Residue replacements in a nanobody against a tail fiber assembly protein

The target was the tail fiber assembly protein from Enterobacteriaceae. The structures and binding outcomes below were all computed, and none has been confirmed by experiment.

Target sequence: MKYYFLDGAFYIDGLNNHIPDNAIEISSDEYHRLFDGQANGKIISAGNDGHPVLQEPIGLTREEEVARGEQKKQSLIDSAMQSISVLQMKLLAGRMLTDAETTRLNAVLDYIDAVQVIDTSTAPDINWPDFPVV

Starting nanobody sequence: QVQLQESGGGLVQAGGSLRLSCAASGRTDGIRIMAWFRQTPGKEREFVAAIYMRVGFTLYADSVKGRLTISRGNAKNTVSLQMNVLKPDDTAVYYCAALSKDSSGNYGYWGQGTQVTVSS

Modelled complex:
Amino acid sequence: MKYYFLDGAFYIDGLNNHIPDNAIEISSDEYHRLFDGQANGKIISAGNDGHPVLQEPIGLTREEEVARGEQKKQSLIDSAMQSISVLQMKLLAGRMLTDAETTRLNAVLDYIDAVQVIDTSTAPDINWPDFPVV
Amino acid sequence: QVQLQESGGGLVQAGGSLRLSCAASGRTDGIRIMAWFRQTPGKEREFVAAIYMRVGFTLYADSVKGRLTISRGNAKNTVSLQMNVLKPDDTAVYYCAALSKDSSGNYGYWGQGTQVTVSS
Repeated sequence: MKYYFLDGAFYIDGLNNHIPDNAIEISSDEYHRLFDGQANGKIISAGNDGHPVLQEPIGLTREEEVARGEQKKQSLIDSAMQSISVLQMKLLAGRMLTDAETTRLNAVLDYIDAVQVIDTSTAPDINWPDFPVV
Repeated sequence: QVQLQESGGGLVQAGGSLRLSCAASGRTDGIRIMAWFRQTPGKEREFVAAIYMRVGFTLYADSVKGRLTISRGNAKNTVSLQMNVLKPDDTAVYYCAALSKDSSGNYGYWGQGTQVTVSS
């Protein structure tokens, strides 16, 4: 089969009833290589000479970047809540926390509050606070 | 200082429902956790439910899971306890409690309590 490319579109002789006169013929091997690259996450585009080339993806959409930021926000909150699970159990049992435990509880809750209010609309440029070392 | 006021207690038949409310006033900006405890005569006060006021994370005693629900109320600095499928064993004085940044290792602020009585 003969394969052709023009301006981001592929045409196959015998399958397409019209192939543009200025379309560039490409080999079966190059056709296969291009689509293998696309299957592995690359983008096919027109090069400077009009031949198809593989390029790295141009990046996530705005919506995808914000969604990733929201997912990280929730993951950080969940991890921080898990880190104080023993302190939560002591409070449930009506037991007193030590001064050190109280300091750690408040530091982790301050961190959670700071993460909660992060504006993810600035994705991917989000400055996440550091988890407390106490 | 934080002041807590419970409301919504009363008499209800077994299988019935009640909704308790607790309103916090005073220096409420430092409140981290609000909770419900309950006490029957001759027994120690026991944990029922808690909510982390900013993130909404909730905790429940095993004895009440699936029947009681703590939530933040419509009014600011208010929590509620929706109590469904009530049993005679749920009869107790229910206390609202708050853990604030200025608390010393436990819940530092308590309401006066509201009586819940579940008749068979």

1. The takeaway for Gly56 to Glu, a CDR2 replacement (residues are counted sequentially along each chain), was that binding was predicted to deteriorate relative to the starting design, which remained the running best. Gly56 had no steady contact with the target, and Glu56 found none either. The only recorded loss was at the neighboring binder residue Val55, which no longer packed against the target's Gln116. A bulky, charged side chain may have disturbed this stretch of the loop, though one lost contact is thin evidence.

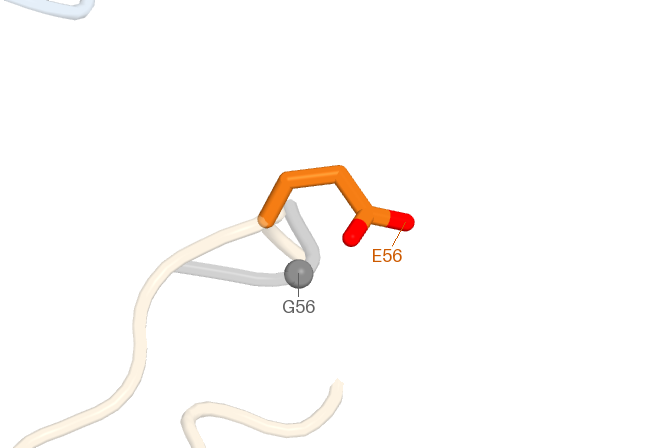
Close-up of Gly56 to Glu, with the old side chain in gray and the new one in orange; the target, shown in blue in these close-ups, has no residue near enough to be drawn. Dashes in these pictures mark polar contacts in a single prediction; some don't hold up in repeat predictions, and the text doesn't count them.

2. The Tyr52 to Ser replacement, also in CDR2, was predicted to hurt binding badly, and the candidate was set aside. In the running best, Tyr52 lay against the target's Met81, Gln88 and Leu109 and also formed a hydrogen bond with Gln88. With Ser52 the model gave no reliable placement, so no new contacts can be read. Serine is small and has no aromatic ring, and it probably could not cover the same surface.

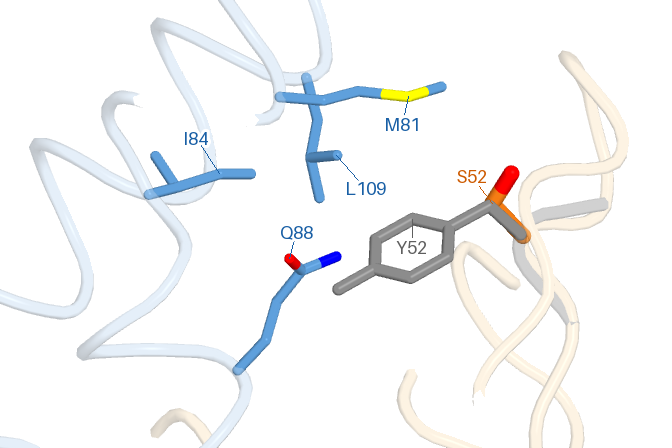
Close-up of Tyr52 to Ser, with the target's Met81, Ile84, Gln88 and Leu109.

3. Tyr107 to Phe was tried in CDR3; binding to the target rose, per the model, and this candidate became the running best. Tyr107 had come near the target's Leu91 without making much of the contact, whereas Phe107 packed against both Leu91 and Leu92. The binder's Leu59 also gained a contact with Leu92. Phenylalanine lacks tyrosine's polar hydroxyl, which plausibly made it a better match for a surface formed by two leucines.

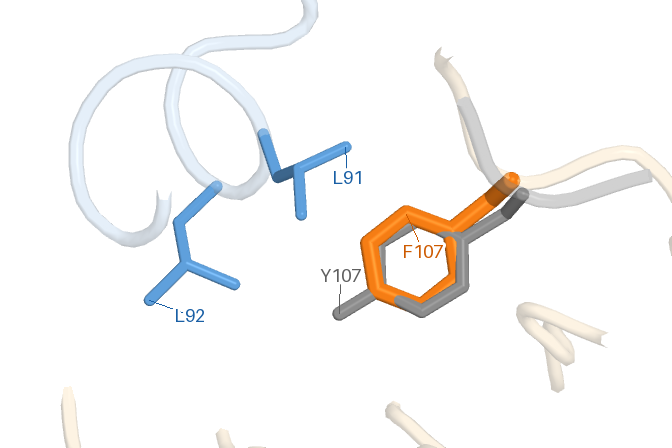
Close-up of Tyr107 to Phe, with the target's Leu91 and Leu92.

4. Predicted binding strength for the Arg32 to Leu candidate was far lower than for the running best, which was retained. Arg32, in CDR1, formed salt bridges with the target's Asp110 and Asp113, packed against Leu109, and made hydrogen bonds to Asn106 and to the backbone of Leu109. No dependable pose was obtained with Leu32. Leucine cannot form hydrogen bonds through its side chain, so it was probably a poor partner for so polar a group of residues.

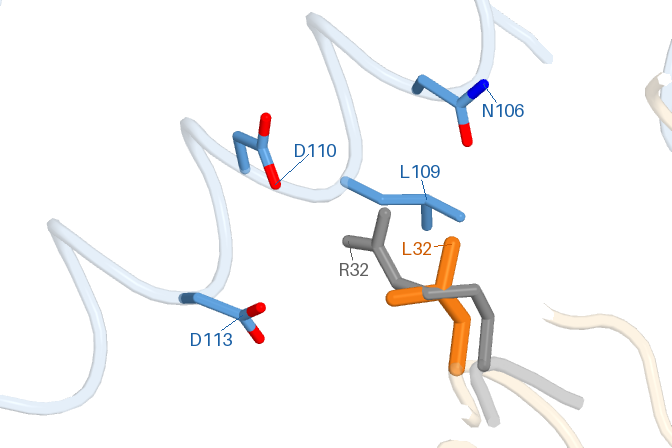
Close-up of Arg32 to Leu, with the target's Asn106, Leu109, Asp110 and Asp113.

5. In the computational screen, Asn106 to Leu, in the binder's CDR3, was predicted to weaken binding, and the running best did not change. The binder's Asn106 had packed against the target's Met96, and Leu106 did the same. The recorded contacts therefore do not explain the loss. A greasier side chain beside a methionine might have been expected to help, but the prediction did not bear this out.

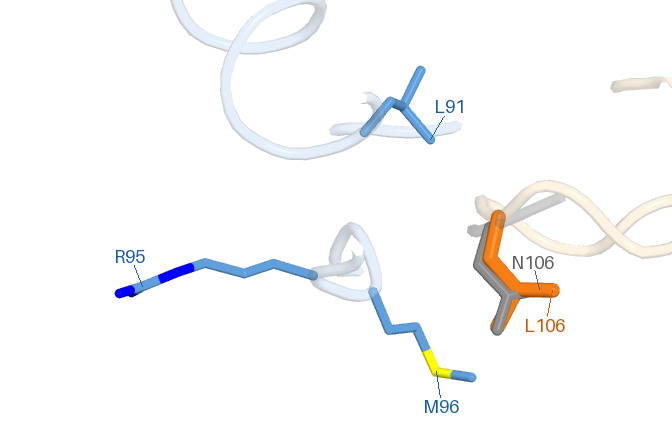
Close-up of the binder's Asn106 to Leu, with the target's Leu91, Arg95 and Met96.

6. The takeaway for Gly105 to Tyr, in CDR3, was a large predicted deterioration in binding, and the candidate was not carried forward. Gly105 had shared a backbone-to-backbone hydrogen bond with the target's Leu97. Tyr105 lost it and packed against Met96 instead. Two contacts appeared elsewhere: the binder's Arg32 formed a hydrogen bond to the backbone of the target's Asn106, and the binder's own Asn106 packed against Leu91. These did not compensate, perhaps because the large side chain kept the two backbones apart.

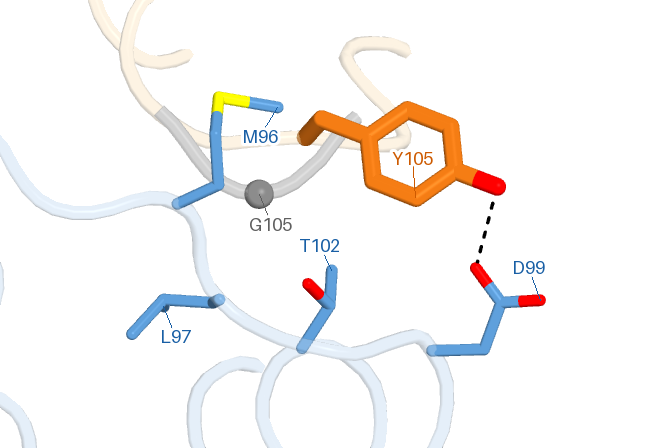
Close-up of Gly105 to Tyr, with the target's Met96, Leu97, Asp99 and Thr102.

7. The Arg54 to Ser replacement, in CDR2, was predicted to hurt binding, and the running best stood. Arg54 had packed against the target's Asp113; Ser54 formed a hydrogen bond with the same residue. The backbone of the binder's Ser104 gained a hydrogen bond to Thr102, while Phe107 lost its packing against Leu91. Serine is short and uncharged, so the likely cost was the loss of a long, positively charged side chain beside an aspartate.

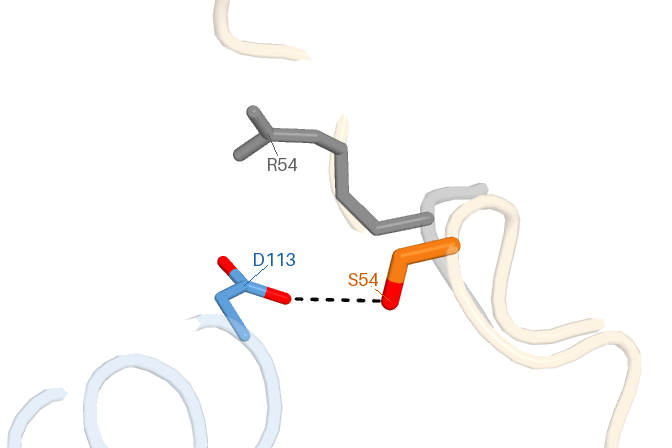
Close-up of Arg54 to Ser, with the target's Asp113.

8. Arg32 to Asn was tried in CDR1; binding dropped sharply, per the model, and the candidate was rejected. The arginine's salt bridges with the target's Asp110 and Asp113, its hydrogen bonds and its packing against Leu109 were all at stake, and the model could not place Asn32 with confidence. Asparagine is polar, unlike the leucine tried earlier, but it is much smaller than arginine. It was probably too small to fill the same role.

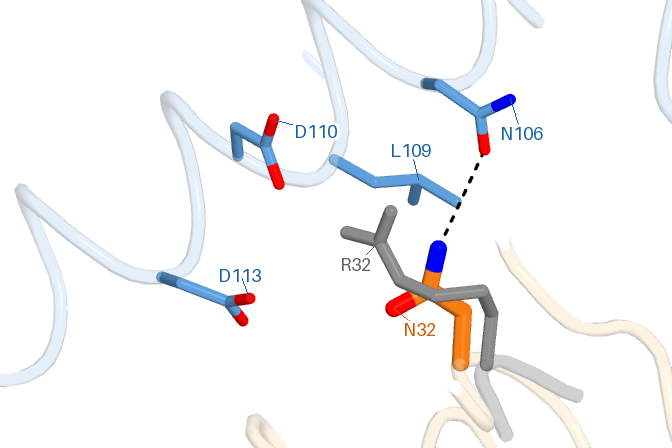
Close-up of Arg32 to Asn, with the target's Asn106, Leu109, Asp110 and Asp113.

9. Predicted binding strength for the Val55 to Tyr candidate was far lower than for the running best, which was kept. In CDR2, Val55 had packed against the target's Ile112 and Gln116. Tyr55 kept Gln116, lost Ile112, packed against Ile77 and Met81, and formed hydrogen bonds with Gln74 and Asp78. It thus made more contacts and still fared worse. The side chain was possibly too large for a place that had suited a compact valine.

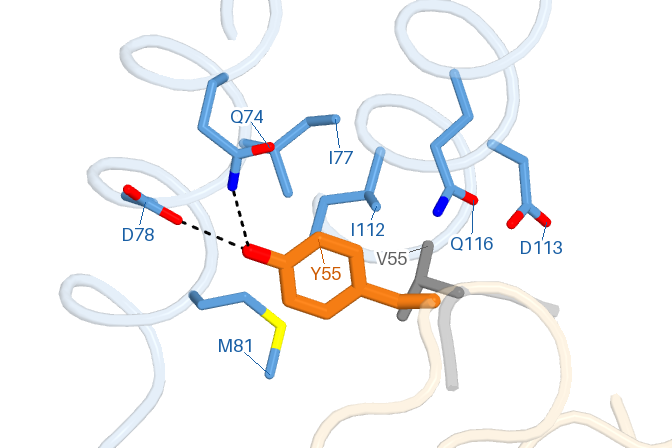
Close-up of Val55 to Tyr, with the target's Gln74, Ile77, Asp78, Met81, Ile112, Asp113 and Gln116.

10. In the computational screen, the paired replacements Leu59 to Phe (CDR2) and Gly105 to Asp (CDR3) were predicted to weaken binding, and neither was adopted. Phe59 packed against the target's Met81 and Gln88 rather than Leu92. Asp105 came only loosely near Met96 and lost the backbone hydrogen bond with Leu97. The binder's Asn106 left Met96, packed against Leu91 and Leu97, and formed a hydrogen bond to the backbone of Leu97. The lost backbone bond at position 105 may have contributed, but the pair does not show which replacement did the harm.

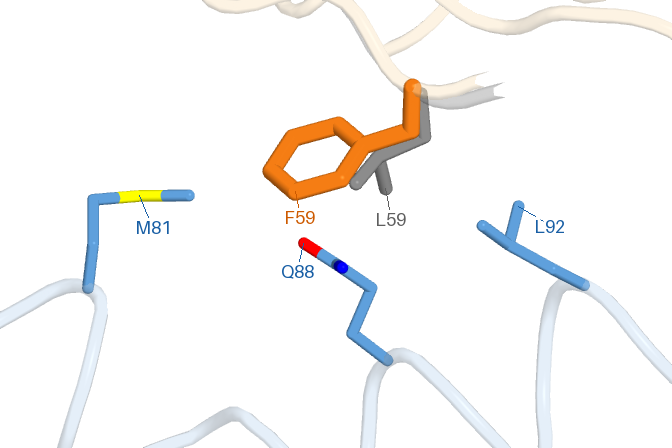
Close-up of Leu59 to Phe, with the target's Met81, Gln88 and Leu92.

11. The takeaway for Gly105 to Phe was that binding was predicted to deteriorate greatly, and the running best was unchanged. The backbone hydrogen bond between Gly105 and the target's Leu97 disappeared, and Phe105 made only a loose approach to Met96. The binder's Asn106 gained packing against Leu91. As with tyrosine at this position, a large aromatic side chain probably did not fit where glycine had allowed close backbone contact.

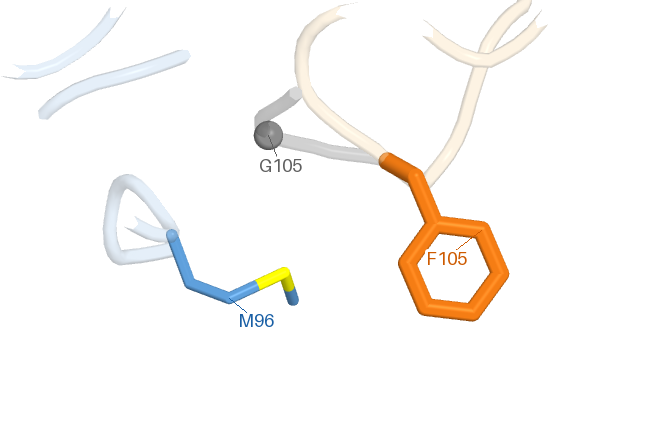
Close-up of Gly105 to Phe, with the old binder laid onto the new pose and the target's Met96 drawn.

12. The Val55 to Thr replacement was predicted to hurt binding severely, and the candidate was dropped. Val55 had packed against the target's Ile112 and Gln116, and Thr55 stayed near both but made only weak contact. The two side chains are similar in size, so the likelier cause was threonine's polar hydroxyl, which is less at home against an isoleucine.

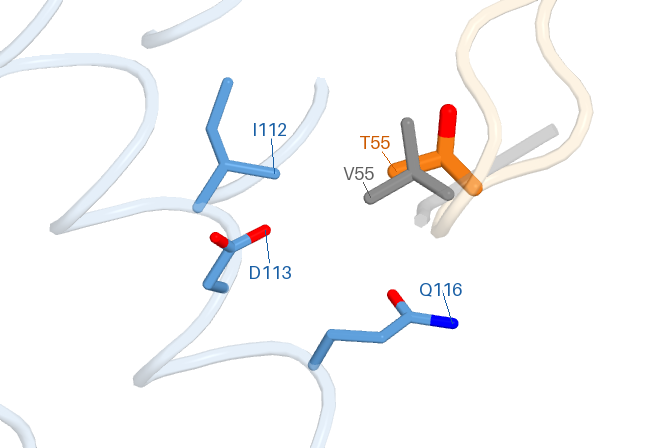
Close-up of Val55 to Thr, with the target's Ile112, Asp113 and Gln116.

13. Tyr52 to Asp was tried in CDR2; binding fell steeply, per the model, and the running best remained in place. Tyr52 had packed against the target's Met81, Gln88 and Leu109, with a hydrogen bond to Gln88. Asp52 could not be positioned reliably. A small, negatively charged side chain was presumably a poor substitute for an aromatic ring lying against methionine and leucine.

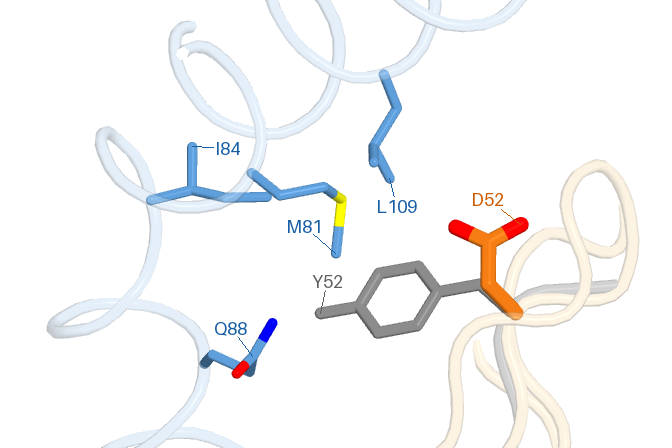
Close-up of Tyr52 to Asp, with the variant laid onto the earlier design's pose and the target's Met81, Ile84, Gln88 and Leu109 drawn.

14. Predicted binding strength for the candidate combining Arg32 to His (CDR1) with the binder's Asn106 to Phe (CDR3) was far lower than for the running best, which was retained. His32 still packed against the target's Leu109 and formed a hydrogen bond with Asp110, but the link to Asp113 was gone. Phe106 packed against Met96, as asparagine had. The backbone of the binder's Lys101 gained a hydrogen bond to the target's Asn106. The contacts do not account for so large a drop, and the two effects cannot be separated.

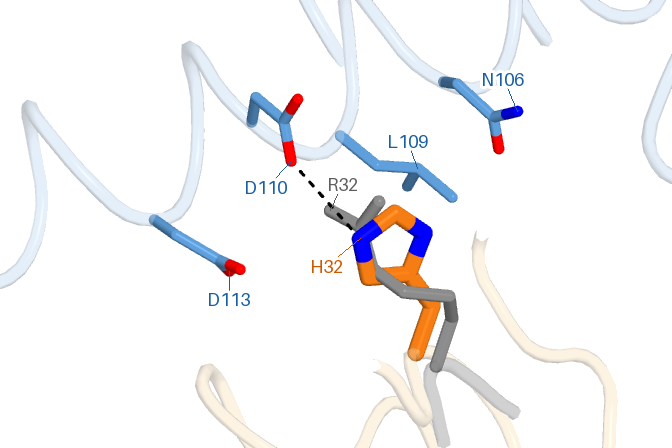
Close-up of Arg32 to His, with the target's Asn106, Leu109, Asp110 and Asp113.

15. In the computational screen, the paired replacements Phe57 to Lys (CDR2) and the binder's Asn106 to Arg (CDR3) were predicted to strengthen binding, and both were carried into a new running best. Lys57 packed against the target's Met81, as phenylalanine had. Arg106 lay only loosely near Leu91 and Met96, and the binder's Leu59 lost its contact with Leu92. The contacts alone do not explain the gain. Added positive charge may have suited a target surface containing several aspartates, but the credit cannot be divided between the two.

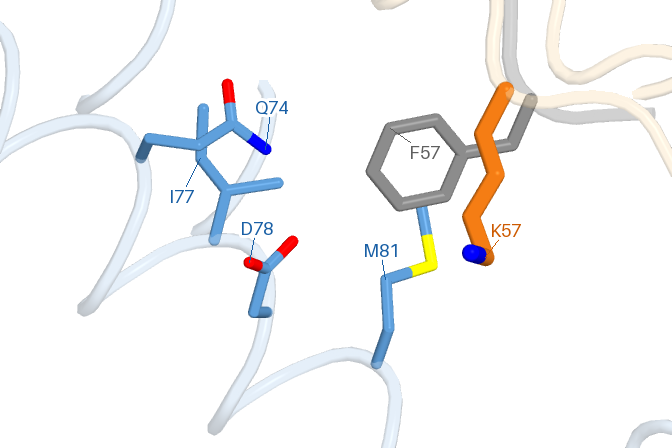
Close-up of Phe57 to Lys, with the target's Gln74, Ile77, Asp78 and Met81.

16. The takeaway for Leu59 to Gln (CDR2) together with Lys101 to Gln (CDR3) was that binding was predicted to deteriorate, and the pair was discarded. Leu59 had packed against the target's Gln88, while Gln59 packed against Leu92. Lys101 had formed a salt bridge with Asp110, and the uncharged Gln101 only came near Asp110 and Asn106. Loss of that salt bridge is a plausible cause, though the trial does not isolate it.

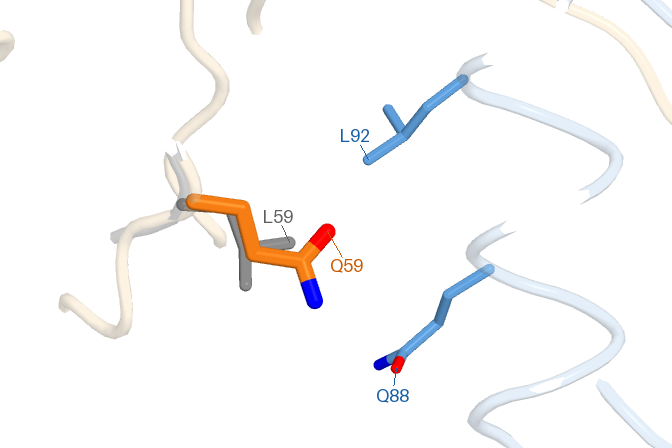
Close-up of Leu59 to Gln, with the target's Gln88 and Leu92.

17. The Tyr52 to Trp replacement was predicted to hurt binding badly, and the running best was kept. Trp52 still packed against the target's Met81 and Gln88, but it lost both Leu109 and the hydrogen bond to Gln88. Nearby, the binder's Arg54 lost its contact with Asp113, and Leu59 moved from Gln88 to Leu92. An aromatic ring was evidently not sufficient in the model; tryptophan's greater bulk may have upset the fit.

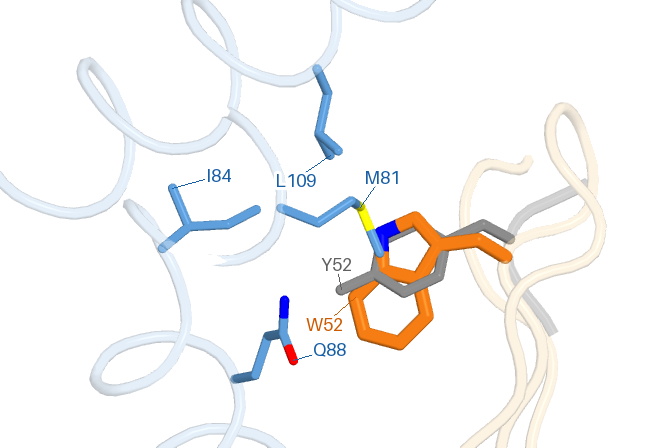
Close-up of Tyr52 to Trp, with the target's Met81, Ile84, Gln88 and Leu109.

18. Arg32 to Tyr was tried in CDR1; binding to the target rose, per the model, and the candidate became the running best. Arg32 had formed salt bridges with the target's Asp110 and Asp113, packed against Leu109 and made a hydrogen bond to that residue's backbone. Tyr32 kept the packing against Leu109 and formed a hydrogen bond with Asp110. The binder's Ser104 gained a hydrogen bond to the target's Asn106. Tyrosine offers both a broad ring and a polar hydroxyl, which may suit a leucine beside an aspartate.

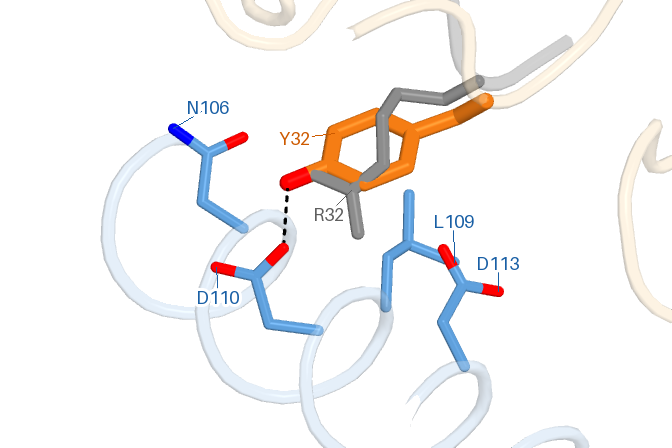
Close-up of Arg32 to Tyr, with the target's Asn106, Leu109, Asp110 and Asp113.

This last candidate was the overall best, and its binding was predicted to be far stronger than that of the starting design. It carried Tyr32, Lys57, Arg106 and Phe107.

Final nanobody sequence: QVQLQESGGGLVQAGGSLRLSCAASGRTDGIYIMAWFRQTPGKEREFVAAIYMRVGKTLYADSVKGRLTISRGNAKNTVSLQMNVLKPDDTAVYYCAALSKDSSGRFGYWGQGTQVTVSS

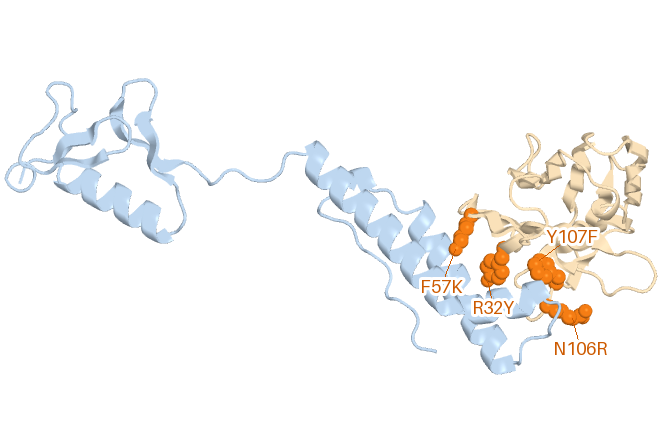
The whole final complex, with the target in pale blue, the binder in pale orange and the side chains that differ from the start as orange spheres.

Taken together, the predictions favor a binder that sets aromatic and greasy side chains against the target's leucines and methionines and places polar or positive groups beside its aspartates. At position 52 they favor tyrosine: serine, aspartate and even tryptophan were all much worse. Position 32 favors a side chain that both covers Leu109 and bonds with Asp110. Tyrosine did better there than arginine, while leucine and asparagine failed; histidine was tested only alongside another change. Position 55 favors a compact, greasy valine over tyrosine or threonine. Position 105 favors glycine, whose backbone bonds with Leu97, and large aromatic side chains there should be avoided. Position 107 favors phenylalanine against Leu91 and Leu92, and position 54 favors arginine over serine near Asp113. Lysine at 57 and arginine at 106 are favored only as a pair, although leucine alone at 106 was worse. Keeping Leu59 and the salt bridge from Lys101 to Asp110 also seems prudent, but both were altered only in combinations.